Q: What is the target, and where does the binder sit on it?

A: It is a putative lipoprotein from Enterobacterales. The binder, an antibody Fv, is modelled against a proline-rich loop and the neighbouring strands and loops. Every structure and outcome here is a prediction, with no measured affinity behind it.

Q: Here is the target sequence: MKRTPVMLLLAAALSGCAGAPEYTKVVAAPAPPGYAGIWTSTTPQKALISPEAVASLIISRSGTTLDCRSWQRTIIRPGKLTARDARLYNINEKNELSALRLDRDVLHYGNLTLQRSASPTAQCQPFISGQGDNWVFSAAAPTAKVPGSGAHKKTGVVR

And here is the starting Fv: VH: QVQLVQSGAEVKKPGASVKVSCKASGYTSTDNLINWMRQAPGQGLEWMGWILQVFSSITYADKFQGRVTFTLDTSISTAYMELSRLRSDDTAVYYCARANPYDLTSGLDKWGQGTLVTVSS VL: DVVMTQSPLSLPVTLGQPASISCRSSQSLLDSVGINYLHWYLQKPGQSPQLLIYLVSNRDWGVPDRFSGSGSGTDFTLKISRVEAEDVGVYYCMQNLNGRFTFGQGTKLEIK

This is the structural model for those sequences.
């Protein structure tokens, strides 16, 4: 995979060229300072489907992302950092844009507020491998040995 | 190679404003994370903030919030730092520096030559 | 804000001898994937600062291998194995973990 400089992303993002960006055509923009890392909800939020649901956004320094949401099962959405109208967004594989804004240690991600986390949640860990700019997001979770027979199921989550 | 060339030295009176320019050669400045620092005579480096226009993202150090403005003119690859309501303790050499465009967090690998701003009554 | 504290602030060294500069941060600079956001700069007399070491231990292009960096979390060290006359200047550590950059106070290296 080729990472392009932020300069090339600006040229590709010139307004009027192809209208709204599409996920498959976007080259991920490098993360601005402070954005890379693991960001996780720590309190219930109305934008989540349940008070027990946990949402995470993992951002690599190169600007690839993973949206990982867990309640009764884990659902993942790969994404990319991108500019639209000179604003920072995450665009996911379904072409959904969510605005990003960092306020010191709080990441505003669409309608969610996320806190920096030292590690992925246990539920998200199987979908993440590599380090730093080399994170690889699995289309299907590896068969992980998880405590408890109910947790050892392979999920239907793909991509 | 990218080089950063800053505007020349300035002498200002207290209460005035100063605008320092930082022109990049090579790539356009729209993809650069430009940081501004200053160094008072005999003192250490003090970070003032950064600008990254591609995301309309500007961060000012708390000490300078409300007195400093960063702008960018992409047509001439030039970043600007304007500091208002100058005081004598704003006398310093002002530097621009850029981060690596492929990893914006891996340090400031190119620095301008510095601009001396002297504020005296 | 993350406070960066260097020691010593003044470092007289005999030519050819080793030198070591400490940098401590008020909070860990280690992120969740094992990257420490700590960098070193040298400002030679009359010059702009120049990058020496980025991300703890990576020498910038053209930096001699007598310079090395180490550390993790809150404690970092820059070492010069054999000081040369051209190494005179002020050394700064800098952190940029949270999108807000802070410098240490500087360590002035002099030949005694």
């Amino acid at each position: 995979m080729k990472r392009t400089p932020v300069m090339l992303l600006l040229a590709a993002a010139l307004s009027g060229c192809a209208g709204a960006p599409e996920y498959t055509k976007v080259v991920a923009a490098p993360a601005p300072p402070g954005y890379a890392g693991i960001w996780t909800s720590t309190t219930p939020q109305k934008a989540l489907i349940s008070p027990e649901a946990v949402a995470s956004l993992i951002i690599s320094r190169s600007g690839t992302t993973l949206d990982c949401r867990s309640w009764q099962r884990t659902i993942i959405r790969p994404g990319k950092l991108t500019a639209r109208d000179a604003r920072l967004y995450n665009i996911n594989e379904k072409n959904e844009l969510s605005a990003l804004r960092l306020d010191r240690d709080v990441l505003h991600y669409g309608n969610l507020t996320l806190q920096r986390s030292a590690s992925p949640t246990a539920q998200c860990q199987p979908f993440i491998s590599g380090q730093g700019d080399n994170w690889v997001f699995s289309a299907a979770a590896p068969t992980a040995k998880v405590p408890g027979s109910g947790a050892h199921k392979k999920t239907g989550v793909v991509r | 190679q990218v080089q950063l060339v800053q505007s020349g030295a300035e002498v200002k009176k207290p209460g005035a404003s100063v605008k320092v320019s930082c022109k990049a050669s090579g790539y356009t400045s729209t993809d650069n994370l430009i940081n501004w620092m200053r160094q008072a005579p005999g003192q250490g480096l003090e970070w003032m903030g950064w600008i990254l226009q591609v995301f309309s993202s500007i961060t000012y150090a708390d000490k300078f919030q409300g007195r400093v403005t960063f702008t960018l003119d992409t047509s001439i690859s030039t970043a600007y730092m304007e500091l208002s309501r100058l005081r004598s303790d704003d006398t310093a050499v002002y530097y621009c520096a850029r981060a690596n465009p492929y990893d914006l967090t891996s340090g400031l690998d190119k620095w301008g030559q510095g601009t001396l701003v002297t504020v005296s009554s | 804000d993350v406070v960066m504290t260097q020691s010593p602030l003044s470092l007289p060294v005999t030519l050819g001898q080793p030198a070591s500069i400490s940098c401590r941060s008020s909070q860990s600079l280690l992120d969740s994937v094992g990257i420490n956001y700590l960098h070193w700069y040298l400002q030679k007399p009359g010059q702009s600062p120049q990058l020496l070491i980025y991300l703890v231990s990576n020498r910038d292009w053209g930096v001699p291998d007598r310079f090395s960096g180490s550390g993790s979390g809150t404690d970092f060290t820059l070492k010069i194995s054999r000081v040369e006359a051209e190494d005179v200047g002020v050394y700064y550590c800098m952190q940029n973990l949270n999108g807000r950059f802070t410098f240490g106070q500087g360590t002035k290296l002099e030949i005694k």

How are residues and variants described?

A: Binder residues carry VH or VL, and unprefixed residues belong to the target. Numbering is sequential along each chain, without an antibody scheme. Each round compares a substitution with the incumbent, the best design so far.

Q: VH V54, in CDR-H2, rests against V6 and L10 near the target's N-terminus. Is VH V54I likely to be harmful to binding?

A: No, it is likely beneficial, and the variant becomes the incumbent. The isoleucine lies against A83 instead. Its extra carbon may help it reach a nonpolar spot on that strand while keeping valine's branched shape.

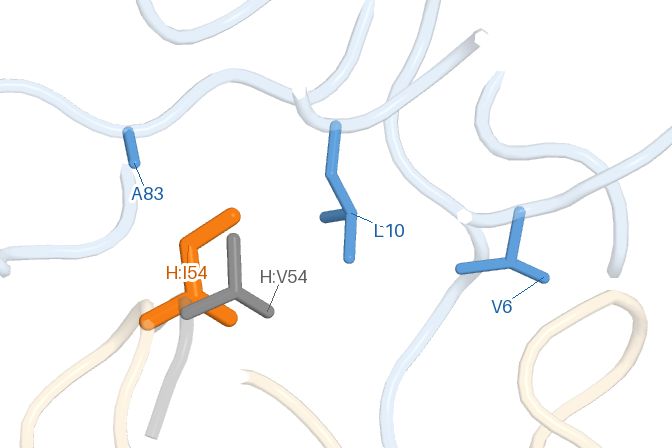
VH V54I is shown with V6, L10 and A83, the old side chain in gray, the new one in orange and target residues in blue. Only one of the repeated predictions is pictured each time, with dashes for its possible hydrogen bonds; some don't hold up in repeat predictions, and the text doesn't count them.

Q: Next door, VH F55 sits among A29, P32, A83 and L88. Is binding preserved, improved or reduced following VH F55S?

A: Greatly reduced, by prediction, so phenylalanine stays. The variant cannot be placed reliably on the target. The ring probably fills a hydrophobic hollow between loop and strands that a small, polar serine leaves empty.

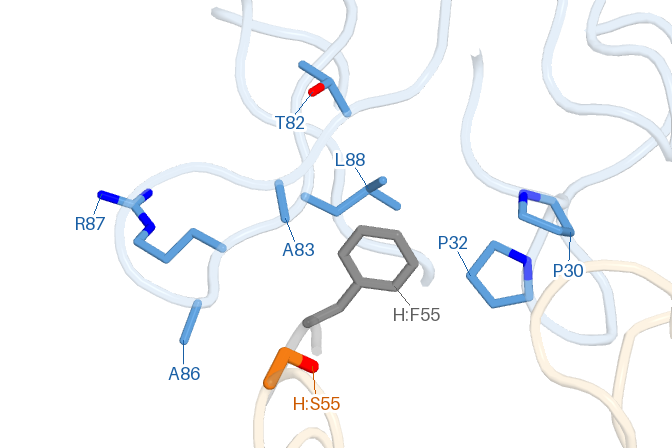
VH F55S is overlaid on the earlier pose, near P32, A83 and L88.

Q: VH D31, in CDR-H1, touches M7 in the starting design but has no consistent partner in the incumbent. Does VH D31S impair binding?

A: No, it improves predicted binding and is carried forward. Serine has no consistent partner either, although elsewhere VL S32 comes to rest on A118. The local contacts do not explain the gain.

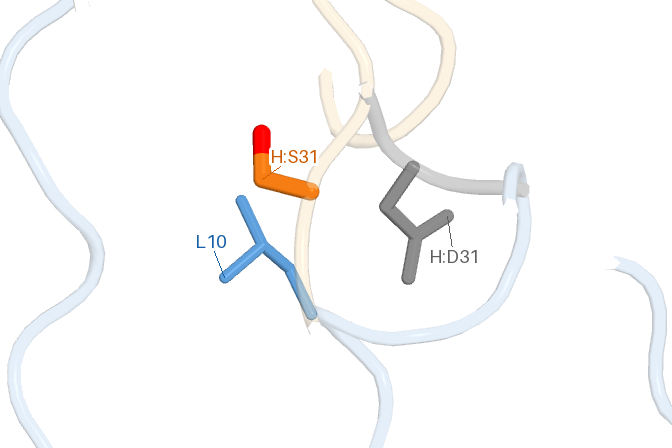
VH D31S is shown near L10, with the old binder overlaid on the new pose.

Q: VH L52, in CDR-H2, leans on P32. How should VH L52F rank against the incumbent?

A: Far below it in predicted binding, so leucine stays. No dependable binding arrangement emerges. Both side chains are hydrophobic, which suggests a problem of shape: a broad, rigid ring may not fit beside the proline loop.

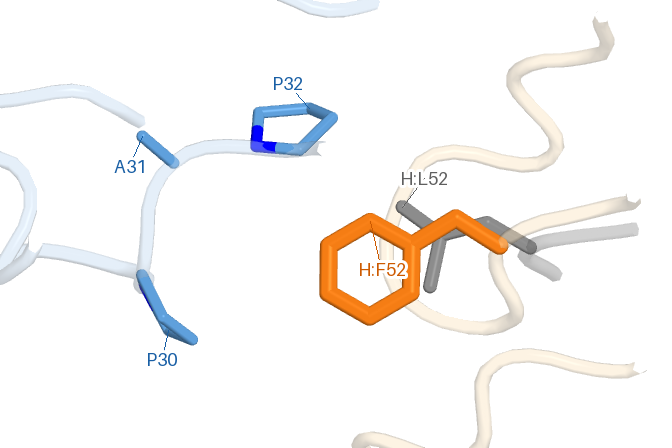
VH L52F is shown with P30, A31 and P32.

Q: VH S56, also in CDR-H2, only grazes A86. Would VH S56G outcompete the incumbent?

A: No, it is expected to lose, and is set aside. Glycine still grazes A86, but the binder shifts and VL V33 gains a backbone hydrogen bond with G132. Glycine's flexibility may loosen the loop that presents VH F55.

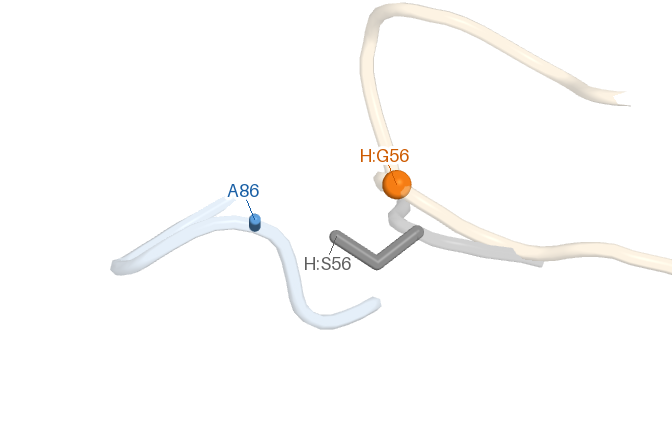
VH S56G is shown beside A86.

Q: VL F101, in CDR-L3, lies against P33. Is VL F101M likely to harm binding?

A: Yes, it is likely harmful, so the incumbent stands. Methionine keeps no stable contact with the target. Aromatic faces pair well with proline rings, and a flexible chain is probably a poor replacement for that flat surface.

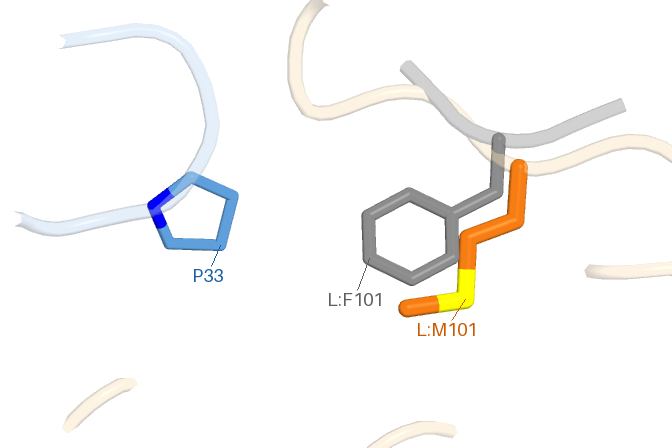
VL F101M is shown beside P33.

Q: VL V33, in CDR-L1, touches W135. Is binding preserved, improved or reduced following VL V33L?

A: Improved, by prediction, making this the new incumbent. Leucine keeps W135, reaches G37 and I38, and forms a backbone hydrogen bond with G132. The binder shifts, and VL S32 hydrogen-bonds to the backbones of I38 and S117. The longer side chain seems to seat CDR-L1 better, despite VH D103 now approaching the similarly charged D133.

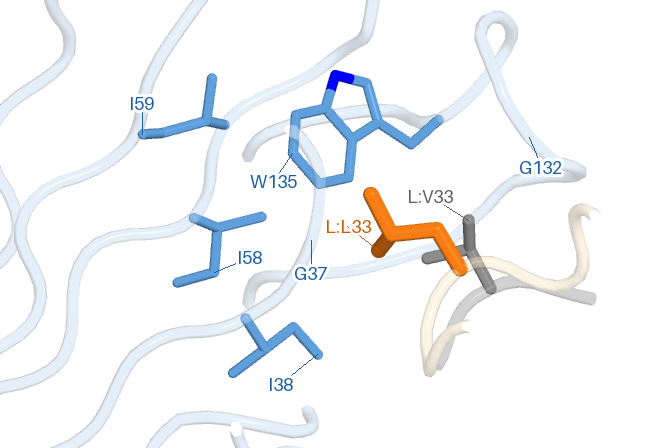
VL V33L is shown with G37, I38, G132 and W135.

Q: VH F55 still contacts A29, P32, A83 and L88. Does VH F55W impair binding?

A: Yes, predicted binding is badly impaired, and phenylalanine stays. Tryptophan keeps those partners and adds R87, but the binder moves: VH L104 meets P33, while VL S32 loses its hydrogen bond to I38. Together with serine, this suggests a hollow sized for phenylalanine, where a larger ring disturbs the wider fit.

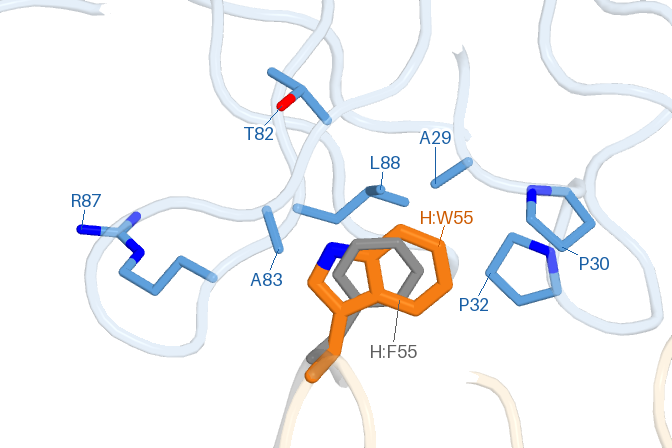
VH F55W is shown with A29, P32, A83, R87 and L88.

Q: VL L33 contacts G37, I38 and W135, and its backbone bonds to G132. How should VL L33N rank against the incumbent?

A: Below it in predicted binding, so leucine is kept. Asparagine retains the G132 bond and touches G132 and W135, but gives up G37 and I38. VL S32 also loses its bond to S117. A polar amide, though similar in size, apparently suits this nonpolar patch less well.

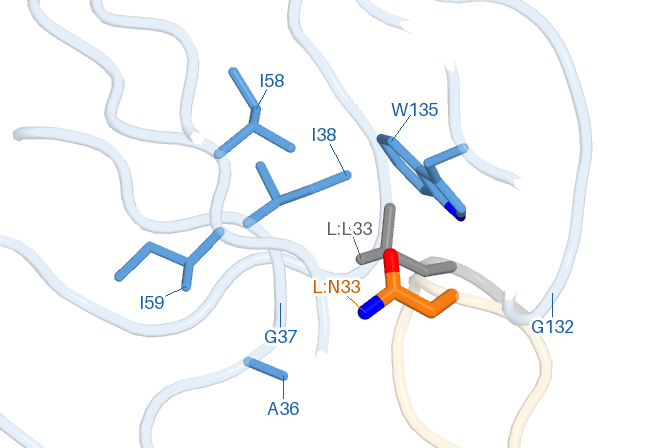
VL L33N is shown with G37, I38, G132 and W135.

Q: VL R100, in CDR-L3, lies against R104, placing positive charges close together. Would VL R100D outcompete the incumbent?

A: No, it is expected to lose heavily, so arginine stays. No salt bridge forms: aspartate has no lasting target contact, and the binder shifts. It may be too short to reach R104, while arginine's packing may be worth more than the repulsion costs.

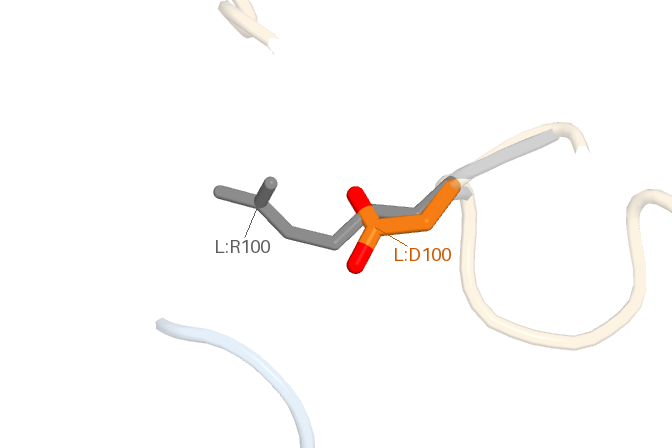
VL R100D is shown with the old binder overlaid on the new pose and no target residue near enough to draw.

Q: Back at VH S56, with its light touch on A86, is VH S56D likely to be harmful?

A: Yes, likely very harmful, and it is dropped. Aspartate packs against A86, and VH D103 is no longer close to D133. Neither change explains the loss, though holding a charge against a nonpolar alanine could be costly.

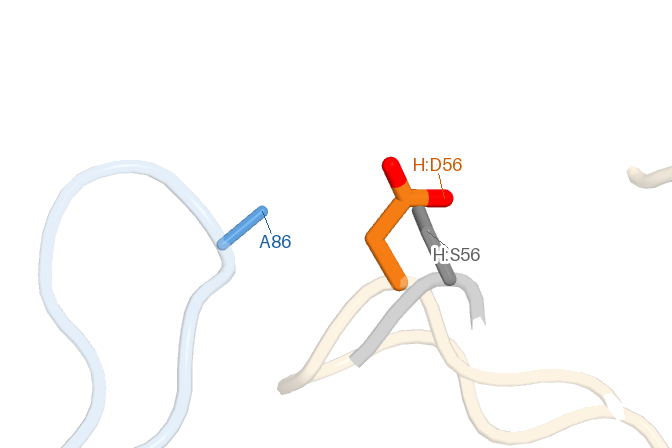
VH S56D is shown beside A86.

Q: VL L33 still covers G37, I38 and W135. Is binding preserved, improved or reduced following VL L33Y?

A: Sharply reduced in the prediction, so the incumbent holds. The binder shifts, and tyrosine lies along G130, Q131, G132, N134 and W135, hydrogen-bonding to the backbones of G130, Q131 and N134. It may be too large for the spot at G37 and I38, and its new contacts apparently do not compensate for leaving it.

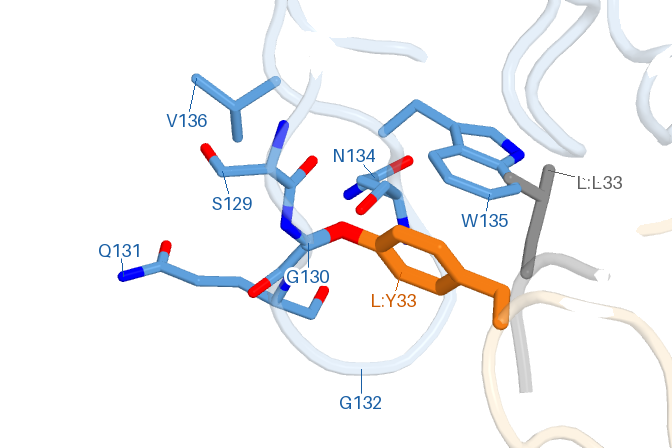
VL L33Y is shown with G130, Q131, G132, N134 and W135.

Q: With that same leucine and its contacts as the reference, does VL L33P impair binding?

A: Yes, predicted binding is impaired, and leucine remains. Proline keeps only W135. VL D31 gains a salt bridge with R116, but VL S32 loses its bonds to I38 and S117 and its contact with A118. Proline's short reach and constrained backbone probably unsettle this part of CDR-L1.

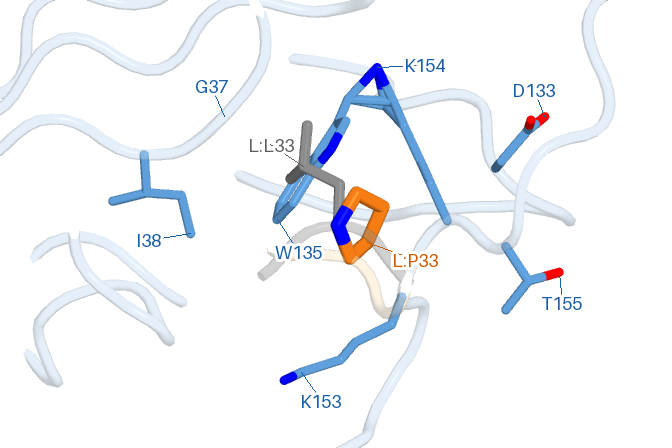
VL L33P is shown with G37, I38 and W135.

Q: VH S56 still just brushes A86. How should VH S56V rank against the incumbent?

A: Far below it in predicted binding, so serine stays. Valine presses on A86, while VH F55 loses A29. With glycine and aspartate also faring worse, the position seems to need little bulk without glycine's freedom of movement.

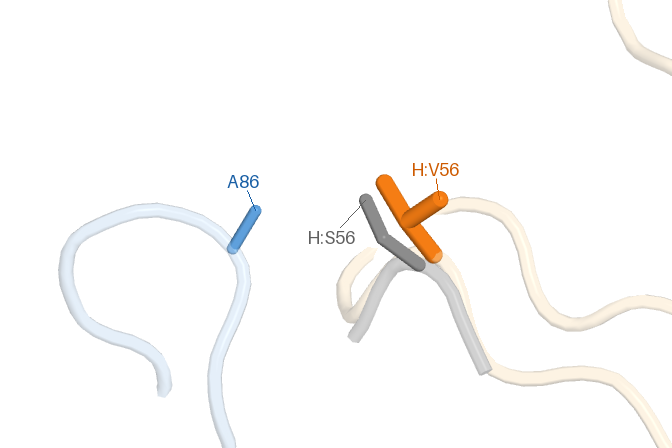
VH S56V is shown beside A86.

Q: VL N98, in CDR-L3, makes only faint contact with G34, L102, D105 and R116. Would VL N98P outcompete the incumbent?

A: No, it is expected to lose by a wide margin and is not kept. Its placement is too uncertain to assign contacts. Proline removes a backbone hydrogen-bond donor and restricts the loop's shape, which may distort CDR-L3.

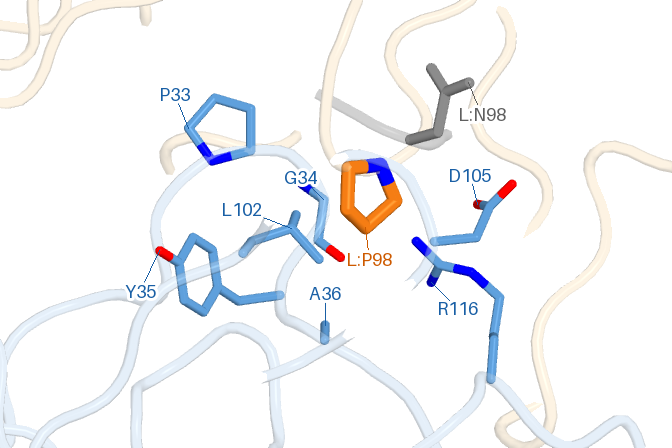
VL N98P is overlaid on the earlier pose, near G34, L102, D105 and R116.

Q: Its neighbour VL L97 only skims G34 and R116. Is VL L97H likely to harm binding?

A: Yes, likely severely, so leucine stays. This variant also lacks a convincing position on the target. Such slight contacts hardly explain the loss, but leucine may support the loop in a way that a polar ring cannot.

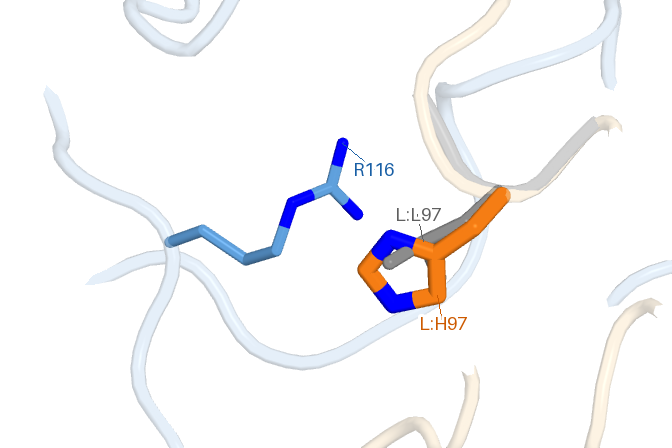
VL L97H is overlaid on the earlier pose, near R116.

Q: VH L104, in CDR-H3, rests on P30. Is binding preserved, improved or reduced following VH L104Y?

A: Improved, by prediction, and the substitution is kept. Tyrosine stretches along P30, A31, P32 and P33, probably because its flat ring suits this run of prolines. As the binder shifts, VH S56 gains hydrogen bonds to the A86 backbone, and VL R100 stops packing against R104.

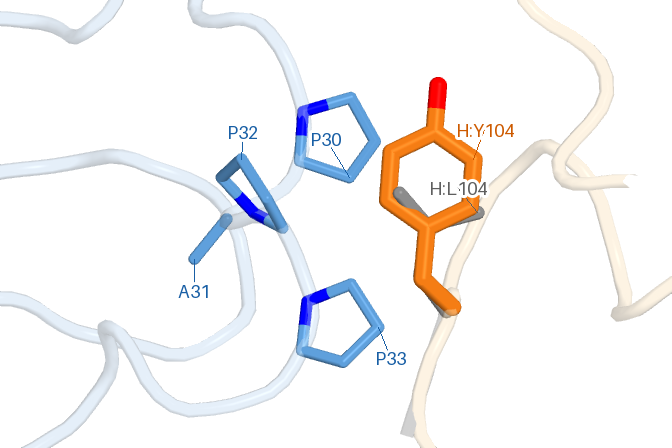
VH L104Y is shown with P30, A31, P32 and P33.

Q: Which design ranks highest overall?

A: The one with VH D31S+V54I+L104Y and VL V33L. Its predicted binding is far better than the starting design's, and its interface is modelled with confidence.

Its sequence is: VH: QVQLVQSGAEVKKPGASVKVSCKASGYTSTSNLINWMRQAPGQGLEWMGWILQIFSSITYADKFQGRVTFTLDTSISTAYMELSRLRSDDTAVYYCARANPYDYTSGLDKWGQGTLVTVSS VL: DVVMTQSPLSLPVTLGQPASISCRSSQSLLDSLGINYLHWYLQKPGQSPQLLIYLVSNRDWGVPDRFSGSGSGTDFTLKISRVEAEDVGVYYCMQNLNGRFTFGQGTKLEIK

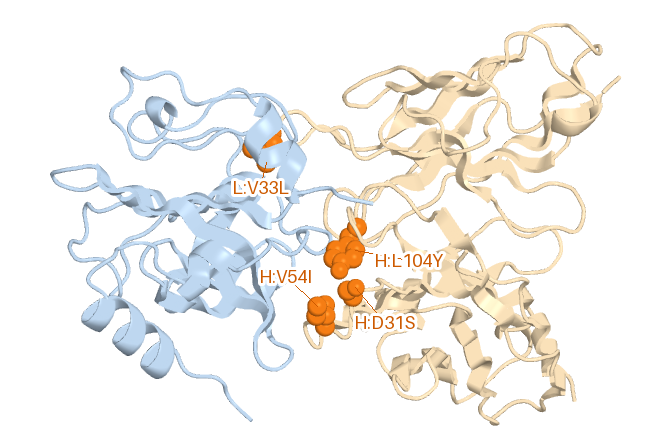
The whole final complex shows the target in pale blue, the binder in pale orange and the side chains that differ from the start as orange spheres.

Q: What does this target want from a binder?

A: The predictions favor close-fitting aromatic and aliphatic side chains around the proline loop. VH Y104 runs along it, VH L52 meets P32, and VH L33, VH W50 and VL F101 gather at P33. VH F55 spans the gap to A83 and L88, with VH I54 also on A83. At G37 and I38 they favor a medium-sized hydrophobic residue, VL L33.

Around this packing, the favored design has small serines, VH S56 and VL S32, bonding to the target backbone, and salt bridges from VH D103 to R61 and VH D62 to R104. Of these, only VH S56 is tested by substitution. Serine is also preferred to aspartate at VH 31, for no clear reason.

The predictions disfavor larger rings at VH 52, VH 55 and VL 33, loss of the ring at VH 55 or VL 101, and glycine, aspartate or valine at VH 56. They also argue against asparagine or proline at VL 33, and against VL L97H, VL N98P and VL R100D in CDR-L3. Added contacts appear to help only when the side chain fits its site.